Nanobody variants against Pseudomonas amygdali Aot

The target was the arginine/ornithine transport operon protein Aot from Pseudomonas amygdali.

Target sequence: MAAVEPVTTPVGGLLVFCAMPGEHVEAGQLIAEVIDPISDTVACIHALNAGLLYARSLRRMATAGMVIAHIAGTQAYRSGYLLSP

Starting nanobody, numbered sequentially along the chain: QVQLAETGGGLVQPGGARTLSCAASESINRFYSLGWYRQAPGKPRELVAEIRANGKIKYGDSLKGRFTISRDNAANTVNLQMNNLAPEDTALYYCNALRMYYYDRDDYWGQGTQVTVSS

All structures and binding effects below came from computation rather than measurement.

The first design changed Y to M at position 102 in CDR3, where the tyrosine lay against target P10 and I45 and formed a backbone hydrogen bond with C44. Its predicted binding was far weaker than that of the reference (the best design so far, initially the starting nanobody), which was retained. No reliable pose emerged, suggesting that a flexible chain was a poor substitute for the ring.

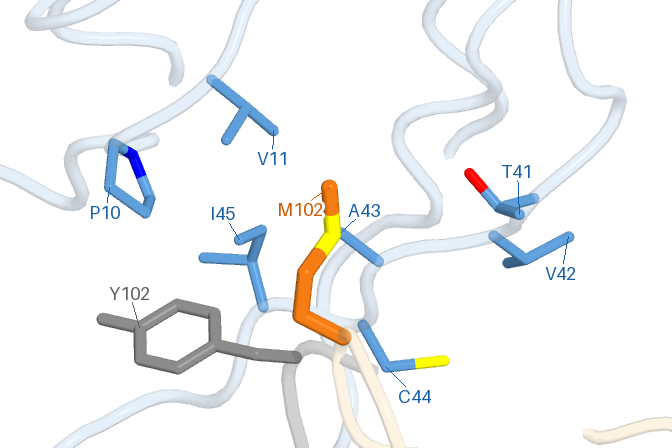
Y to M at position 102, overlaid on the earlier pose near target P10, C44 and I45, with the old side chain gray, the new one orange and target residues blue. Each close-up shows one of several predicted models, with close polar atoms joined by dashes; the text goes by what most predictions agree on, which may be fewer bonds.

The second design changed M to V at position 100 in CDR3, which contacted target V42 and C44 and hydrogen-bonded to H46 through its backbone. This variant seemed in the model to bind more strongly, and it became the reference. V100 kept the C44 and H46 interactions but no longer reached V42. Valine's preference for an extended backbone may have steadied the loop against the target strand.

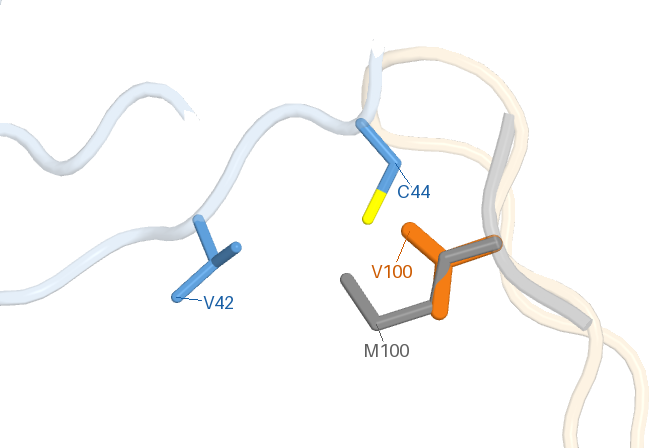
M to V at position 100, beside target V42 and C44.

The third design changed F to T at position 31 and Y to I at 32, both in CDR1, and Y to V at 102. F31 had grazed target L30, Y32 had rested on E33 and C44, and Y102 on P10 and I45. According to the model, these changes likely diminished binding greatly, and they were dropped. The complex could not be placed reliably, perhaps because so much aromatic surface was removed at once.

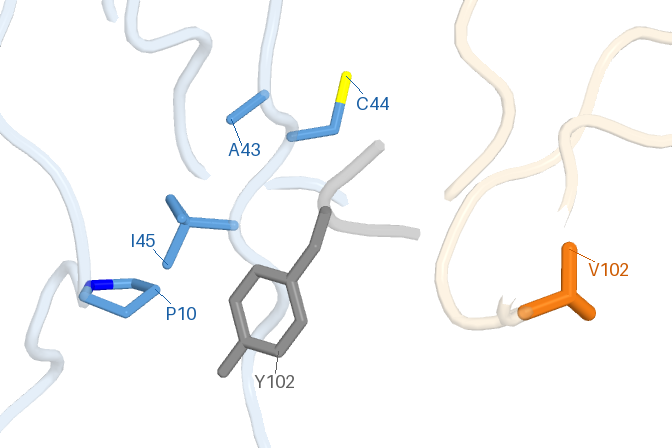
Y to V at position 102, overlaid on the earlier pose near target P10, C44 and I45.

The fourth design changed Y to L at position 32, Y to I at 101 and Y to E at 102. These tyrosines had contacted target E33 and C44, H46, and P10 and I45, respectively. Introducing the changes was predicted to weaken binding, so the reference stood. L32 kept its contacts and added target L30, but I101 only brushed H46, E102 made no lasting contact, and binder V100 lost its backbone bond to H46. The damage therefore appeared to lie mainly in CDR3.

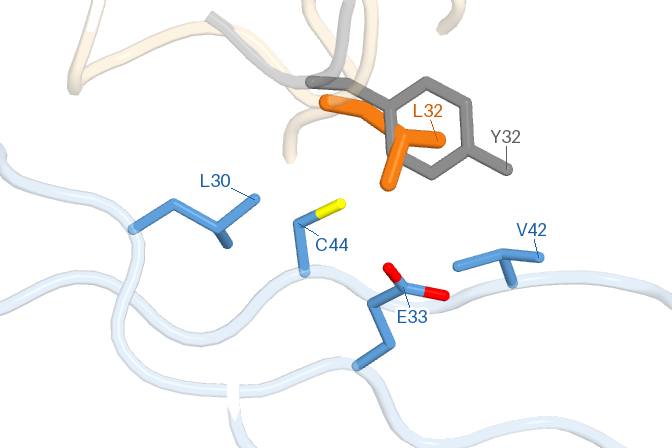
Y to L at position 32, among target L30, E33, V42 and C44.

The fifth design changed only Y to H at position 102, replacing the ring against target P10 and I45. As a result, predicted affinity was lost, and the change was not kept. H102 retained P10 and the backbone pairing with C44 and added a side-chain bond to the C44 backbone, while binder Y32 gained target V42. The smaller ring missed I45, which may have outweighed those gains.

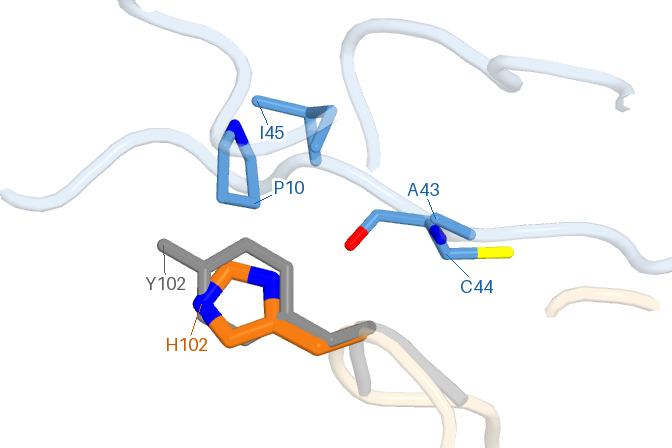
Y to H at position 102, beside target P10, C44 and I45.

The sixth design changed N to H at position 29, Y to N at 101 and R to I at 105. N29 had met target Q29 and paired with the L30 backbone, Y101 had lain against H46, and R105 had skimmed V42. Per the model, the combination probably lowered affinity sharply, and it was discarded. Without a dependable pose, no single change could be blamed.

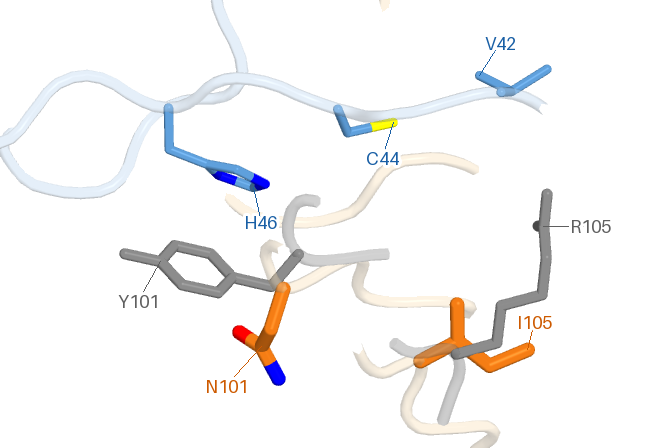
R to I at position 105 and Y to N at 101, overlaid on the earlier pose near target V42, C44 and H46.

The seventh design changed S to R at position 27 in CDR1 and N to R at 54 in CDR2. S27 had hydrogen-bonded to target E26, and N54 had touched V16 and hydrogen-bonded to E33. Computed binding was stronger than that of the reference, and both changes were carried forward. Each arginine formed a salt bridge with the neighboring glutamate, R54 still touched V16, and binder N29 gained hydrogen bonds to target E26 and Q29. Charge complementarity probably helped, although neither arginine's share was isolated.

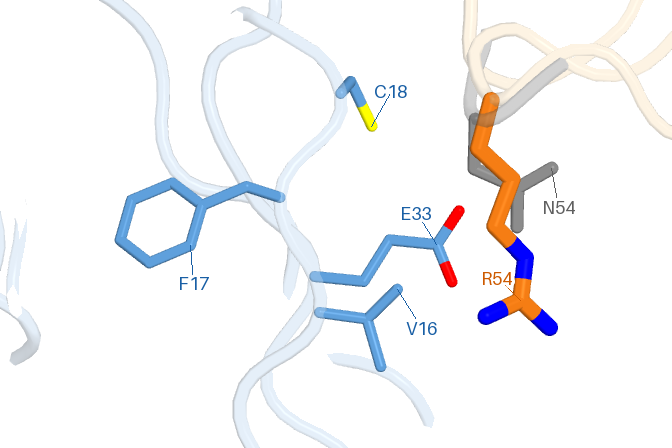
N to R at position 54, beside target V16, C18 and E33.

The eighth design changed A to W at position 53, V to Y at 100 and Y to M at 101, residues that had touched target C18, C44 and H46, respectively. The variant appeared in the prediction to bind much less strongly and was set aside. Its placement was uncertain; large rings replacing small side chains may have crowded the interface.

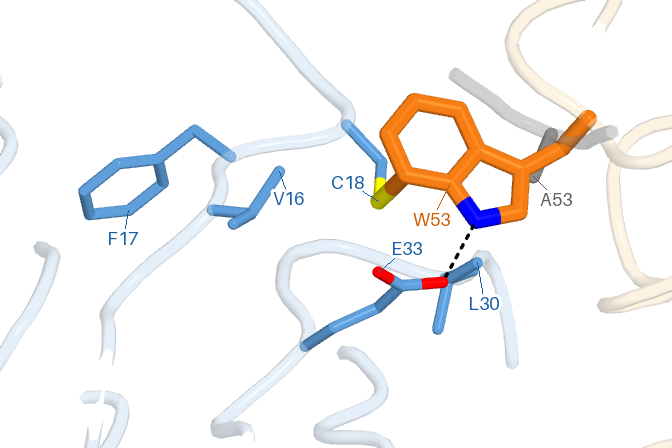
A to W at position 53, near target V16, C18, L30 and E33.

The ninth design changed R to P at position 30 and Y to F at 102. R30 had contacted target G28 and hydrogen-bonded to the A27 backbone and, through its own backbone, to H46; Y102 had covered P10 and I45. The model indicated that the pair likely reduced binding severely, so neither was kept. No trustworthy pose was obtained. Proline lacks a backbone NH and restricts loop shape, but the missing tyrosine hydroxyl could also have mattered.

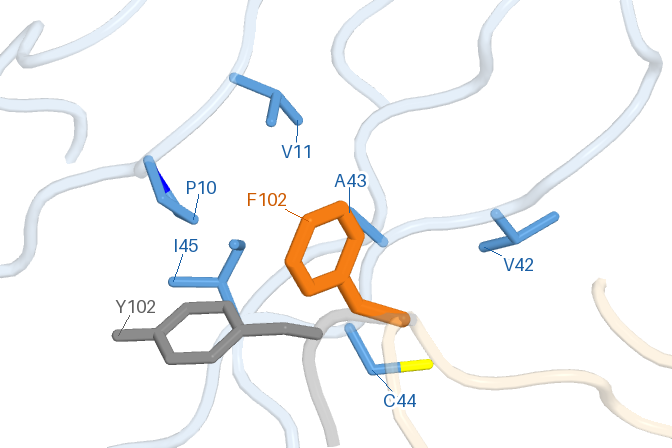
Y to F at position 102, near target P10, C44 and I45.

The tenth design changed R to P at position 27, Y to L at 101 and Y to F at 102. R27 had formed the salt bridge with target E26, Y101 had touched H46, and Y102 had touched P10 and I45. With these changes, binding was expected to weaken greatly, and the reference remained. P27 hardly reached E26, L101 still met H46, and F102 kept P10 and the C44 pairing but not I45. The E26 and I45 losses may both have contributed.

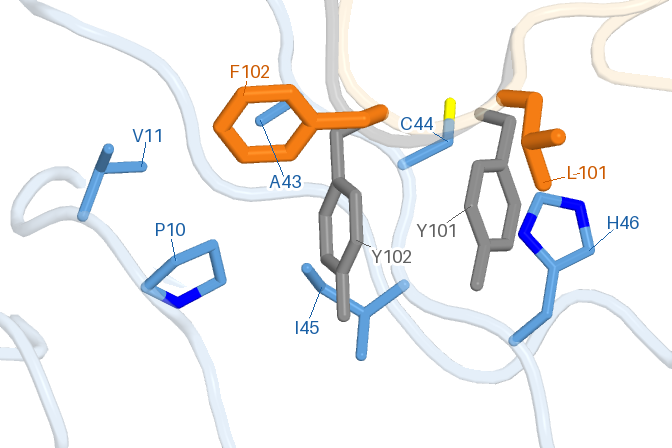
Y to F at position 102 and Y to L at 101, near target P10, C44, I45 and H46.

The eleventh design changed Y to D at position 32, where the ring lay on target E33 and C44. The result was a large loss of predicted affinity, and the change was rejected. No reliable complex was modelled. Aspartate probably both removed packing surface and placed a repelling charge beside E33.

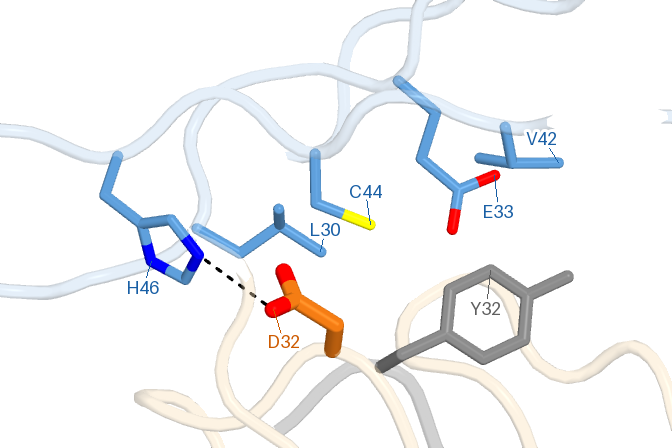
Y to D at position 32, near target L30, E33 and C44.

The twelfth design changed A to V at position 53, next to target C18, and Y to V at 103, whose ring spanned target V11, T41, V42 and A43. In the model, this probably lowered affinity, and the reference was unchanged. V53 added target L30, and binder Y32 and R54 gained contacts, but V103 reached only A43 and binder R52 lost its salt bridge to E33. These losses apparently outweighed the extra packing.

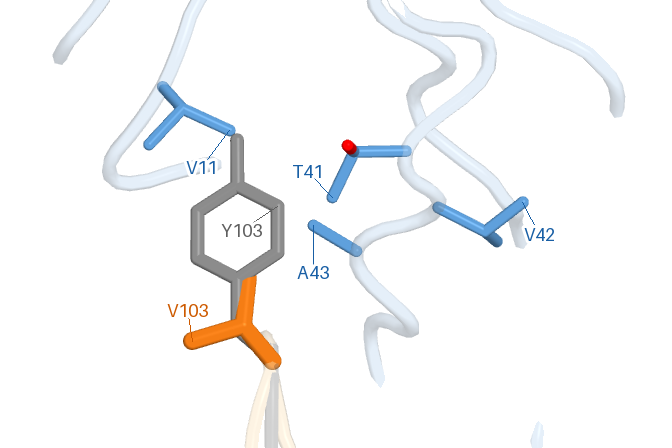
Y to V at position 103, beside target V11, T41, V42 and A43.

The thirteenth design changed R to V at position 27, the salt-bridge partner of target E26. Its modelled binding was far weaker than that of the reference, which stayed. The pose was unresolved. Valine can neither pair charges nor donate a side-chain hydrogen bond, so E26 presumably lost a useful partner.

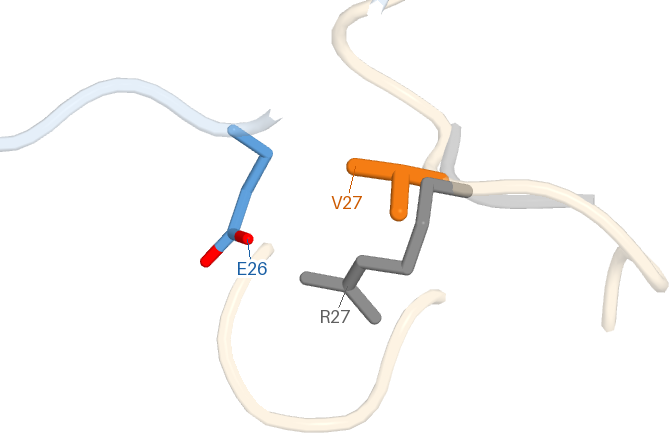
R to V at position 27, beside target E26.

The fourteenth design changed F to Y at position 31 and R to Q at 105. F31 had only brushed target L30, while R105 by then hydrogen-bonded to the V42 backbone. The variant seemed, computationally, to bind much less strongly and was dropped. There was no dependable pose, and the modest earlier contacts did not explain so large an effect.

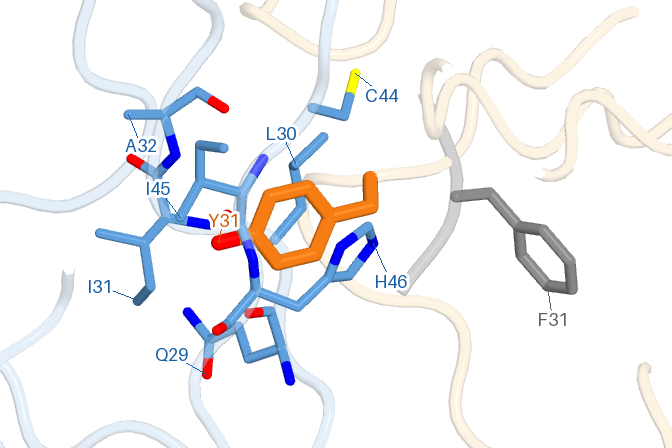
F to Y at position 31, overlaid on the earlier pose near target Q29, L30 and H46.

The fifteenth design changed N to S at position 29 and R to S at 54. N29 had hydrogen-bonded to target E26, Q29 and the L30 backbone, and R54 had touched V16 and formed a salt bridge with E33. From the model, the changes likely diminished binding greatly, and they were not adopted. Docking was uncertain; serine may have been too short to reach the polar side chains at either site.

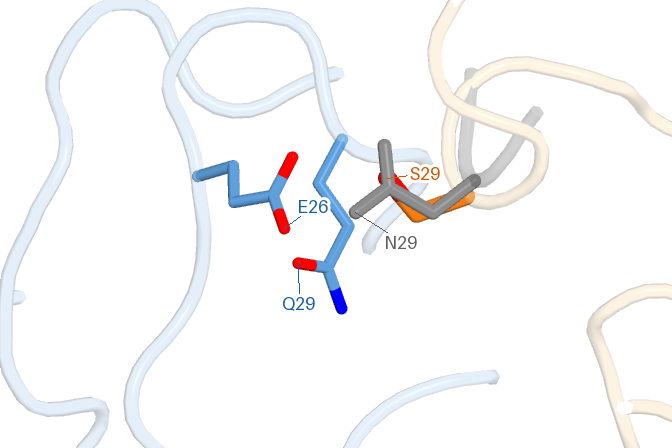
N to S at position 29, beside target E26 and Q29.

The sixteenth design changed N to K at position 29, R to E at 30 and Y to D at 102. The original residues had engaged target E26, Q29 and L30; A27, G28 and H46; and P10, C44 and I45, respectively. Introducing these changes was predicted to weaken binding drastically, so the reference held. No credible pose resulted, possibly because the new carboxylates suited neither the acidic surroundings nor the nonpolar P10 and I45 patch.

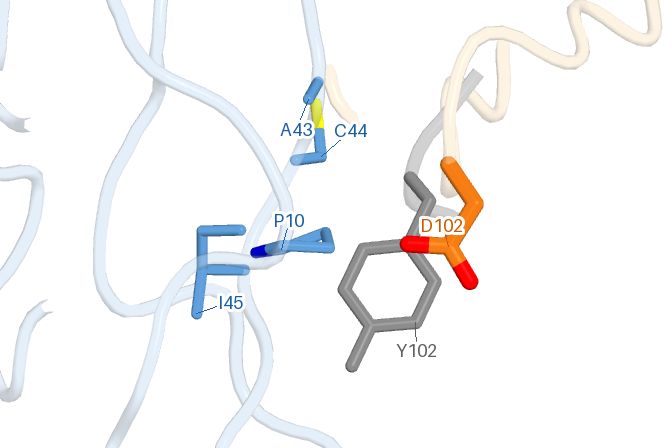
Y to D at position 102, near target P10, C44 and I45.

The seventeenth design changed R to Y at position 54, V to S at 100 and R to K at 105. R54 had met target V16 and E33, V100 had rested on C44, and R105 had bonded to the V42 backbone. Much predicted affinity was lost as a result, and the design was discarded. The pose was unreliable, and removal of the salt bridge or of the nonpolar contact could each have contributed.

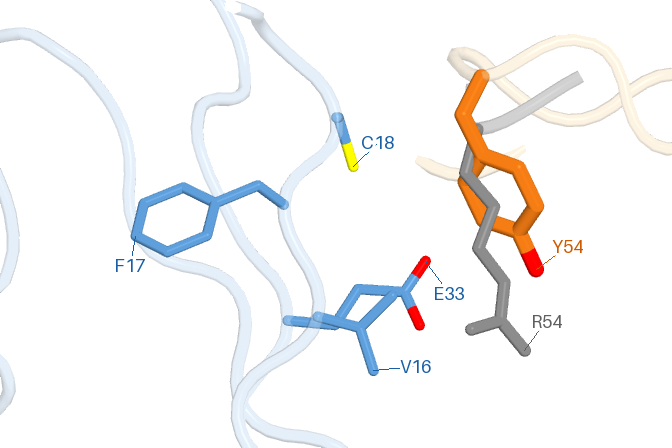
R to Y at position 54, overlaid on the earlier pose near target V16, C18 and E33.

The eighteenth design changed R to S at position 27, R to L at 99 and Y to H at 102. R27 had paired with target E26, R99 had made no lasting contact, and Y102 had touched P10, C44 and I45. Per the model, the combination probably boosted affinity, and it became the reference. S27 hydrogen-bonded to E26, L99 grazed H46, and H102 kept P10 and the C44 pairing without I45. Binder R54 gained packing against target C18 and E33, while binder N29 lost its hydrogen bond to Q29. Because H102 alone had been unfavorable in an earlier background, the gain may have depended on the accompanying changes, but the contacts did not settle this.

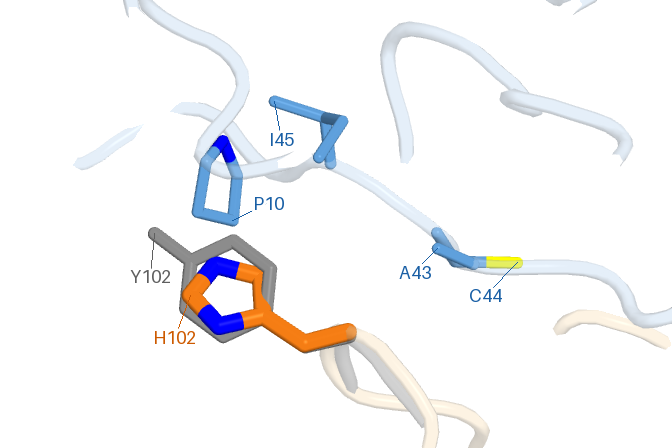
Y to H at position 102, beside target P10, A43, C44 and I45.

The nineteenth design changed S to N at position 27, Y to F at 101 and Y to R at 103. S27 had hydrogen-bonded to target E26, Y101 had touched H46, and Y103 had covered V11 and T41 through A43. Predicted binding was far weaker than that of the reference, and the changes were dropped. N27 touched E26 without a hydrogen bond, F101 still met H46, and R103 merely skimmed V11, T41 and V42. The lost hydrogen bond and aromatic packing were both plausible causes.

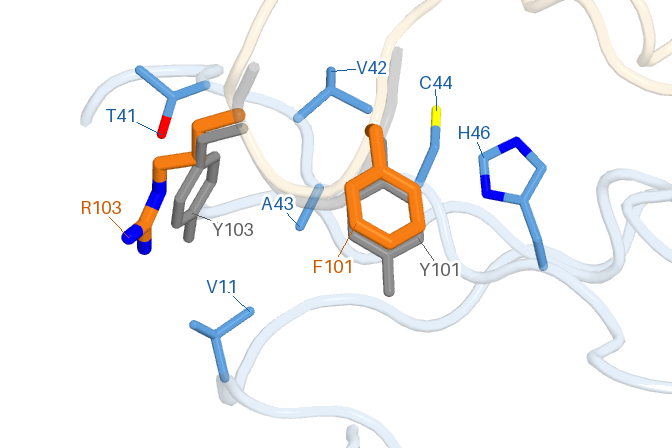
Y to R at position 103 and Y to F at 101, near target V11, T41, V42, A43 and H46.

The eighteenth design was the best overall, with a confidently modelled interface and far stronger predicted binding than the start. It carried N to R at position 54, R to L at 99, M to V at 100 and Y to H at 102.

Final sequence: QVQLAETGGGLVQPGGARTLSCAASESINRFYSLGWYRQAPGKPRELVAEIRARGKIKYGDSLKGRFTISRDNAANTVNLQMNNLAPEDTALYYCNALLVYHYDRDDYWGQGTQVTVSS

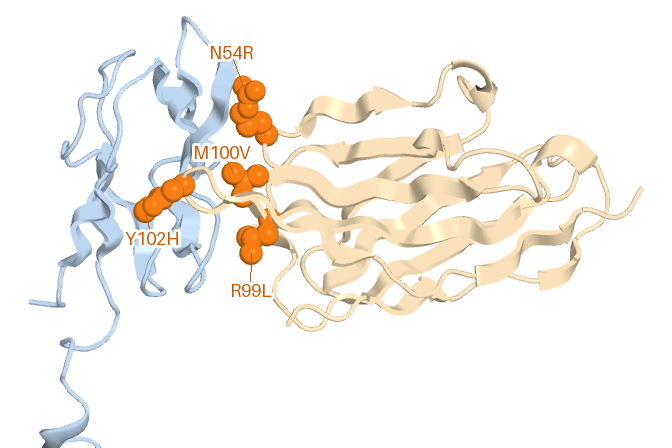
The final complex, with the target pale blue, the binder pale orange and side chains differing from the start as orange spheres.

Overall, the predictions favored a CDR3 lying along target residues T41 to H46. This meant valine at binder position 100 against C44, tyrosines at 101 and 103 against H46 and the V11 patch, and R105 reaching the V42 backbone. Position 102 preferred a ring against P10, with backbone pairing to C44: tyrosine in the single-change comparisons, or histidine in the final combination. Binder Y32 covered target E33 and C44, while binder N29 and R30 held L30 and H46 through their backbones. The target's glutamates favored donors or positive charges, namely serine or arginine at 27 for E26 and arginines at 52 and 54 for E33.

The clearest choices to avoid, each predicted to be very costly alone, were valine at 27, aspartate at 32 and methionine at 102. Prolines in CDR1, acidic residues at 30 or 102, bulky rings at 53 or 100 and replacement of Y103 also fared poorly, although only in combination with other changes.